User: What is the target, and where is the site?

Advisor: It is the regulatory protein RecX from Alcaligenaceae, or possibly one domain of it. The site is mainly helical, with basic side chains, small residues and a loop tryptophan.

User: The target sequence is MATFNRRPPSAARAGRRTANPDDEFETLAQSRDDAAAPSRPGRTLKARAVGYLSRREYSRLELARKLQPYAEEGDDIEAVLDDLQREGWLSNARFAQSLAHRRAPRQGASRIVQELKQQGVADDQVAELREQLRATEYARALAVWQKRFGEKPADRAAYARQARFLAGRGFAHDVIRRILGGGDDELD

The starting 66-residue minibinder is MSESKQRLKAKLLRKFRRKLEEYGIEVSEELLKEFKRELKEAGISEEEAKRLYKMAKLLIEYLSEQ

Computed backbone of the complex, before any changes:
Amino acid sequence: MATFNRRPPSAARAGRRTANPDDEFETLAQSRDDAAAPSRPGRTLKARAVGYLSRREYSRLELARKLQPYAEEGDDIEAVLDDLQREGWLSNARFAQSLAHRRAPRQGASRIVQELKQQGVADDQVAELREQLRATEYARALAVWQKRFGEKPADRAAYARQARFLAGRGFAHDVIRRILGGGDDELD
Amino acid sequence: MSESKQRLKAKLLRKFRRKLEEYGIEVSEELLKEFKRELKEAGISEEEAKRLYKMAKLLIEYLSEQ
């Protein structure tokens, strides 16, 4: 049984379109002369990674996951990621800032922190971003609340409904209380 | 610091990609010439501009092959 049989079952319909492109020295077709030197698998992955990074920031972990379905036997995803990180194209710090910026208008710090951790951002970077997000959380939650409800709850059932919505967006309990009029401070 | 420079390079590459999608692969050589000029005007070092130019060529290769 040849090892070629065991490779990823591209029968999963992952990449039969535009097959044959994979080497930066061969720009058009896969039907190259394979007599002397086989194509280098990591270059095809690097071109894909550049394709992803040209759209937005990625964490190292997220990009690794996106490349995995396209890795062939002999490919080295970690080597591609190391190159991109060394060259400055891949940065968890920039990813974290980018994600927070995209999510903050509609989500609280706890949801954003959870997503950052799921995408492999280091704890110290997550903690720093949490502090920044908490500093603006009341204003952001208020804007979300004003757009969705606009009126303070008239009874306990309305309070629970509005609180559940804001909590589902990841806004902190104390922030929700300030917006909806509960808690210790009557000036809310 | 160097993170600020990396953000600039990333933004330039994304701008280049949008032009490729807008104008098409068939004008990629003209877009590359324009990109090279933009890199010089942005004050990117010659070494970094060479790397960014190589990245732009990889992007063209990827998009043309899909």

How are its mutations judged?

Advisor: All structures and binding outcomes here are computed, not measured. Each candidate is compared with the working design, the best so far.

User: Binder Arg14 touches target Ser54 and Arg56 and pairs with Glu57, while binder Met55 rests on Val50 and Trp89. Does Arg14Tyr/Met55Lys improve binding, or is it a liability?

Advisor: It's a large predicted liability, with no reliable pose. Losing the salt bridge or putting charge against a hydrophobic patch could each explain it.

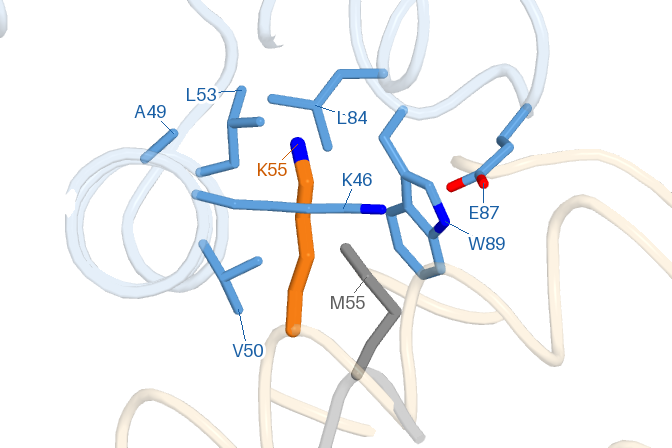
Met55Lys near target Val50 and Trp89, with the old side chain gray, the new one orange and target residues blue. Each close-up shows one of several predicted models, with close polar atoms joined by dashes; the text follows the consensus of the predictions, so the two can differ.

User: Leu59 contacts target Ser54, and Glu65 has no steady partner. Does Leu59Gln/Glu65Phe improve recognition?

Advisor: No, predicted recognition worsens sharply, and no convincing complex forms. Glutamine may be too polar for leucine's place, though Phe65 could contribute.

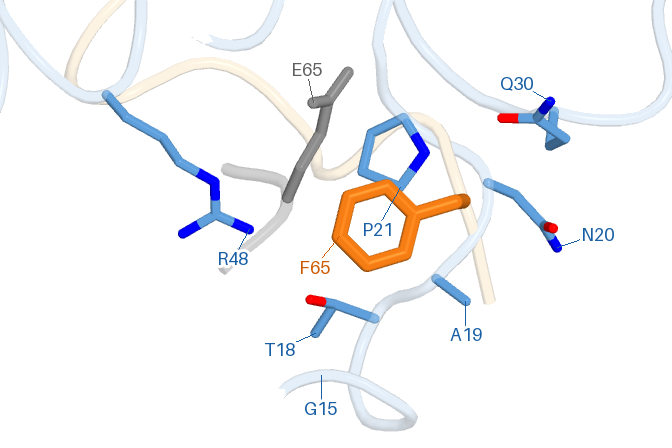
Glu65Phe near target Asn20, Pro21 and Arg48.

User: Arg17 hydrogen-bonds to target Ser54 and the Gly51 backbone, lying against the like-charged Arg55. Gln66 makes no lasting contact. Does Arg17Met/Gln66Glu weaken or strengthen the grip?

Advisor: It greatly weakens the modelled grip, leaving the pose uncertain. Methionine's side chain cannot donate those hydrogen bonds, which is the likelier cause.

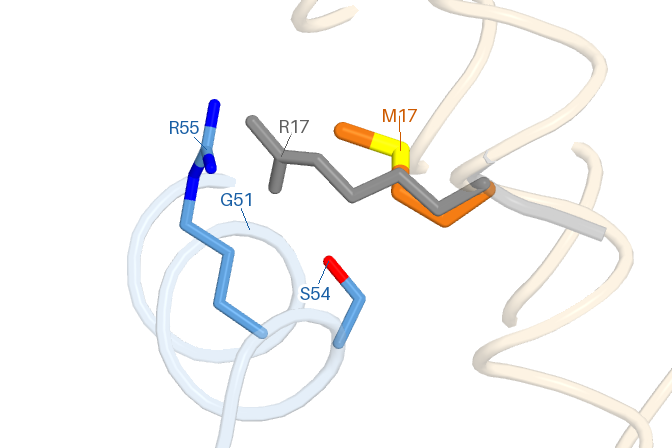
Arg17Met near target Gly51, Ser54 and Arg55.

User: Gln6 touches target Gly88, and Leu52 touches Trp89. Does Gln6Met/Leu52Met make a better or a worse binder?

Advisor: A better one, as predicted, and it becomes the working design. The pose shifts, with Met6 reaching target Gly88, Trp89 and Arg94 while Met52 stays on Trp89. Flexible nonpolar chains probably suit the tryptophan's ring, though neither mutation can be credited alone.

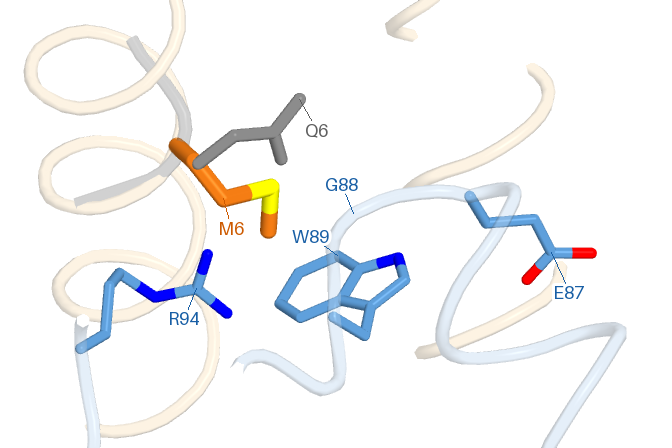
Gln6Met near target Gly88, Trp89 and Arg94.

User: Lys57 grazes target Phe25, and Tyr62 covers Ala47, Arg48 and Gly51. Rate Lys57Gln/Tyr62Glu.

Advisor: Most likely neutral for predicted binding, so the working design stays. In a shifted pose, Gln57 has no steady partner. Glu62 loses target Gly51 but keeps Ala47 and Arg48, forming a salt bridge with the latter that may offset the missing ring.

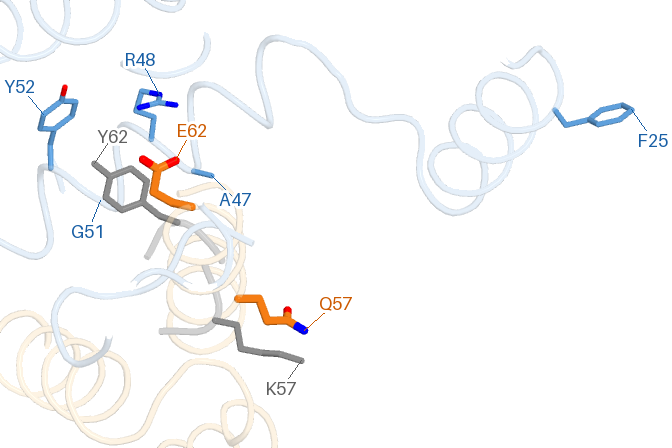
Lys57Gln/Tyr62Glu near target Phe25, Ala47 and Arg48.

User: In the working design, Glu61 pairs with target Arg43 and touches Ala47. Is Glu61Gln better, worse or equivalent?

Advisor: About equivalent in the predictions, and it isn't kept. The pose moves, and Gln61 retains only the Ala47 contact, suggesting that the salt bridge adds little.

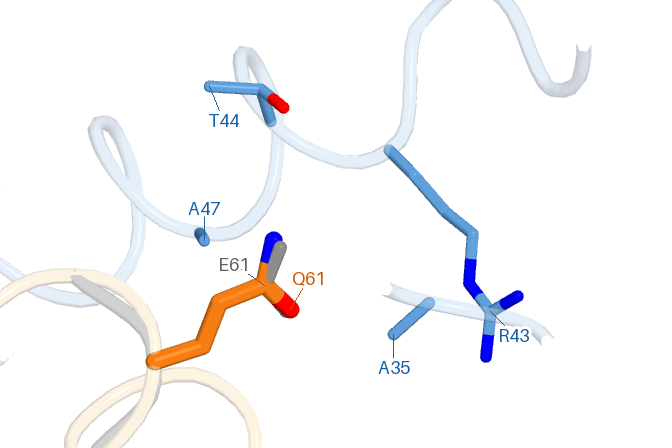
Glu61Gln near target Arg43 and Ala47.

User: Arg17 still bonds to target Gly51 and Ser54, and Glu65 remains unpartnered. Does Arg17Gln/Glu65Ala help binding or hurt it?

Advisor: It badly hurts predicted binding, and no dependable pose emerges. Glutamine can donate hydrogen bonds but, like methionine, may lack arginine's reach and geometry.

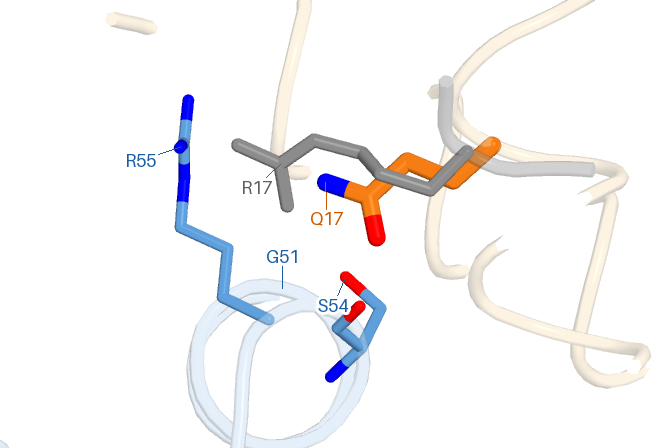
Arg17Gln near target Gly51, Ser54 and Arg55.

User: Does Leu59Ala, which shortens the side chain resting on target Ser54, improve recognition?

Advisor: No, computed recognition falls steeply, with no trustworthy placement. This lone mutation shows that Leu59 matters more than its modest contact suggests. It may fill space at the interface or support the binder's fold, jobs glutamine could also do poorly.

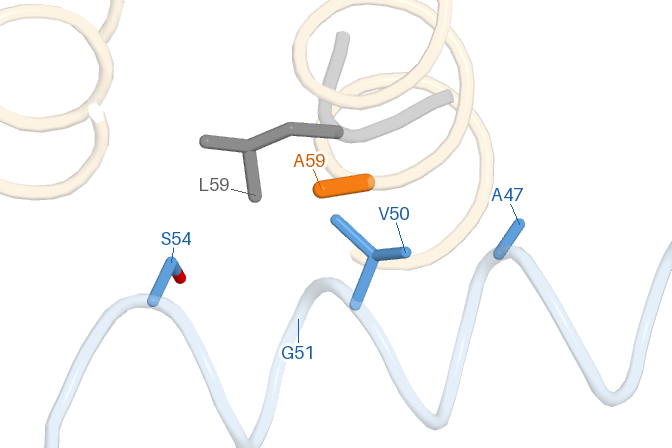
Leu59Ala near target Val50, Gly51 and Ser54.

User: Leu13 lies against target Ser54 and Trp89, while Glu65 has no regular contact. Does Leu13Phe/Glu65Ala loosen or tighten the grip?

Advisor: It tightens the predicted grip, and both mutations carry forward. Phe13 adds target Val50 to leucine's contacts, and Ala65 brushes Gly42 and Arg43. As the pose shifts, binder Leu58 trades Val50 for Pro41, Tyr62 gains a hydrogen bond to Arg48, and Met6 leaves Trp89.

The ring plausibly fills the hydrophobic patch better, although its effect isn't isolated. Ala65 being tolerated here also points to Arg17Gln as the cause of that earlier loss.

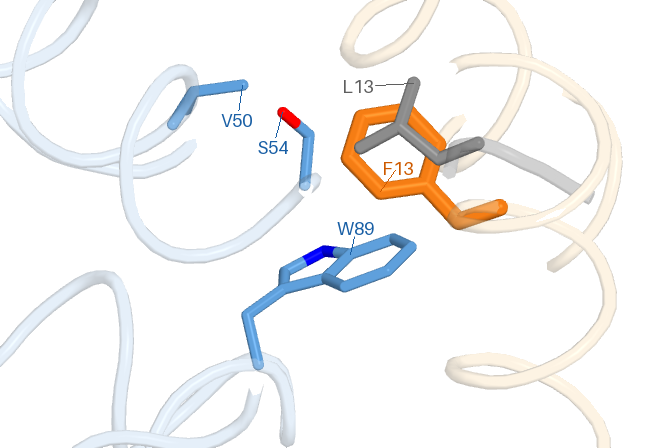
Leu13Phe near target Val50, Ser54 and Trp89.

User: Leu58 now touches target Pro41, Lys46 and Ala47. Tyr62 covers Ala47, Arg48 and Gly51, with that hydrogen bond. Is Leu58Thr/Tyr62His a better or a worse binder?

Advisor: Far worse by prediction, without a credible pose. Both side chains shrink. Since position 62 tolerated glutamate earlier, losing leucine's nonpolar bulk is the stronger suspect.

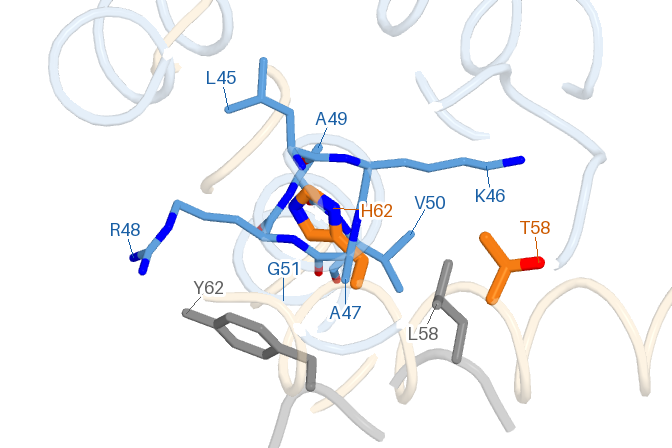
Leu58Thr/Tyr62His near target Lys46, Ala47 and Arg48.

User: Ala10 only skims target Glu57 and Trp89. How would you rate Ala10Ile?

Advisor: Most likely beneficial for computed binding, and it joins the working design. Ile10 sits against target Trp89 and Arg94, and binder Met6 regains Trp89. The credit belongs to this single mutation, whose branched side chain probably fills space that alanine leaves empty.

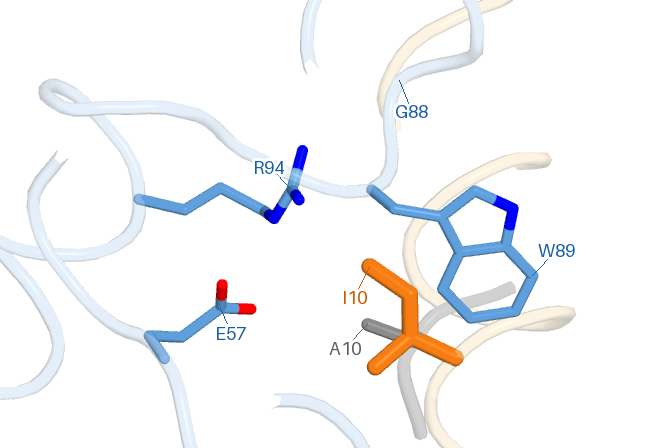
Ala10Ile near target Trp89 and Arg94.

User: Met6 touches target Gly88 and Trp89. Arg14 now lies along Ser54 through Glu57, pairing with Glu57 and hydrogen-bonding to the Leu53 and Arg56 backbones. Evaluate Met6Tyr/Arg14Tyr: better, worse or equivalent?

Advisor: Much worse in the predictions, with no settled pose. Tyrosine probably cannot reproduce arginine's polar network. Both candidates carrying Tyr14 fare badly, though each has a second mutation.

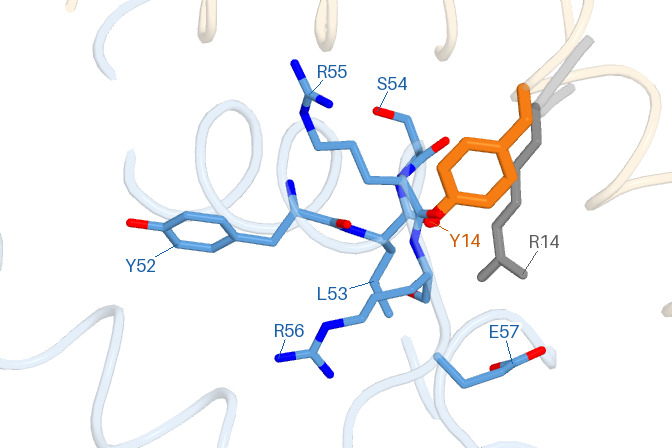
Arg14Tyr near target Leu53, Arg56 and Glu57.

User: Phe13 meets target Val50, Ser54 and Trp89, and Leu58 meets Pro41, Lys46 and Ala47. Is Phe13Asp/Leu58Tyr an improvement or a liability?

Advisor: A severe predicted liability, and the complex becomes uncertain. Burying aspartate against a hydrophobic patch is probably costly, and tyrosine may fit leucine's space poorly.

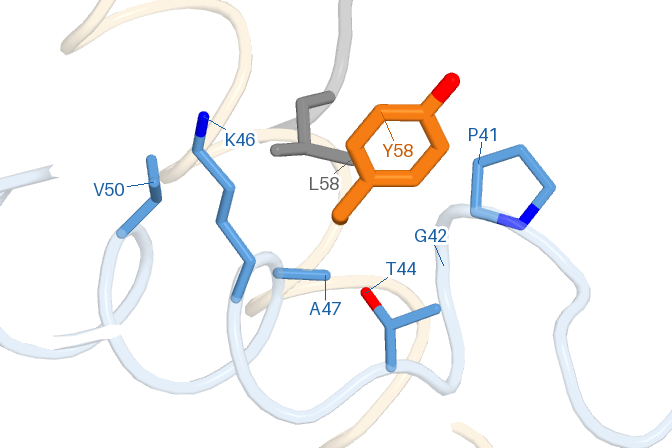
Leu58Tyr near target Pro41, Lys46 and Ala47.

User: With Leu58 on those same residues and Leu59 on target Ser54, does Leu58Ile/Leu59Asp improve recognition?

Advisor: No, modelled recognition drops heavily, and no reliable arrangement appears. Aspartate, like alanine and glutamine, lacks leucine's hydrophobic bulk at position 59. That could suffice, leaving the subtler Ile58 unresolved.

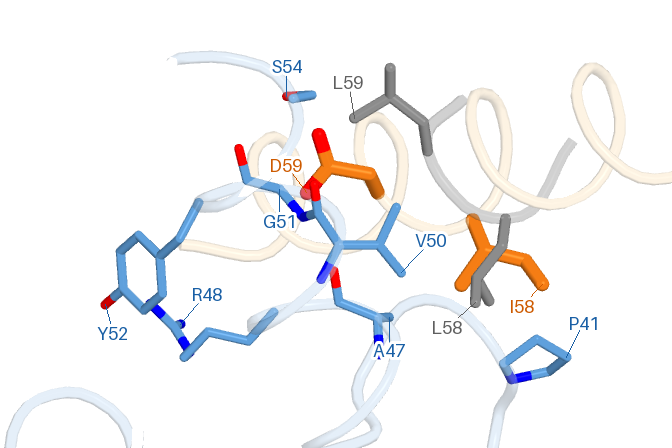
Leu58Ile/Leu59Asp near target Pro41, Ala47 and Ser54.

User: Arg14 holds target Glu57 and the nearby backbone, and Leu59 leans on Ser54. Does Arg14Ile/Leu59Ala weaken or strengthen the grip?

Advisor: It weakens the expected grip drastically, with no clear pose. Isoleucine cannot make arginine's polar contacts, but Leu59Ala is already very damaging alone, so this says little about position 14.

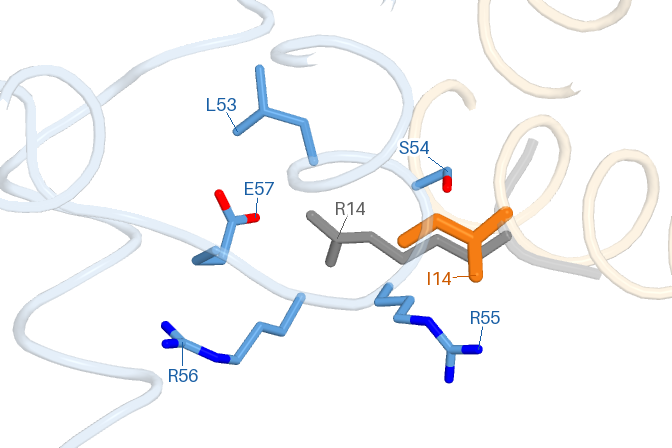
Arg14Ile near target Leu53, Arg56 and Glu57.

User: Which design is best overall?

Advisor: The one carrying Gln6Met/Ala10Ile/Leu13Phe/Leu52Met/Glu65Ala, predicted to bind far better than the start, with a confidently modelled interface. Its sequence is MSESKMRLKIKLFRKFRRKLEEYGIEVSEELLKEFKRELKEAGISEEEAKRMYKMAKLLIEYLSAQ

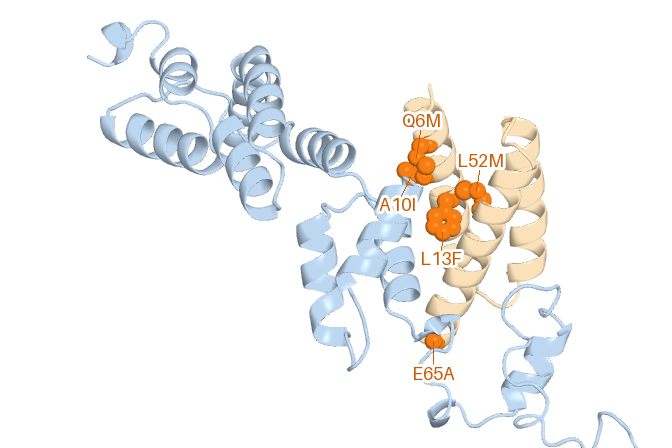
The final complex, with the target pale blue, the binder pale orange and side chains that differ from the start as orange spheres.

User: What does this target want from a binder?

Advisor: The predictions favor nonpolar side chains around target Trp89 and neighboring Val50, supplied by binder Met6, Ile10, Phe13, Met52 and Met55. They also favor leucine at binder position 59, against target Ser54, and probably at 58, against Pro41, Lys46 and Ala47.

Binder Arg14 and Arg17 appear to anchor the polar side, bonding to target Glu57, Ser54 and nearby backbone, though neither is mutated alone. Binder positions 57, 61 and 62 tolerate some polar substitutions.

The predictions argue against replacing either arginine, shrinking Leu59, or putting charge at binder positions 13, 55 or 59.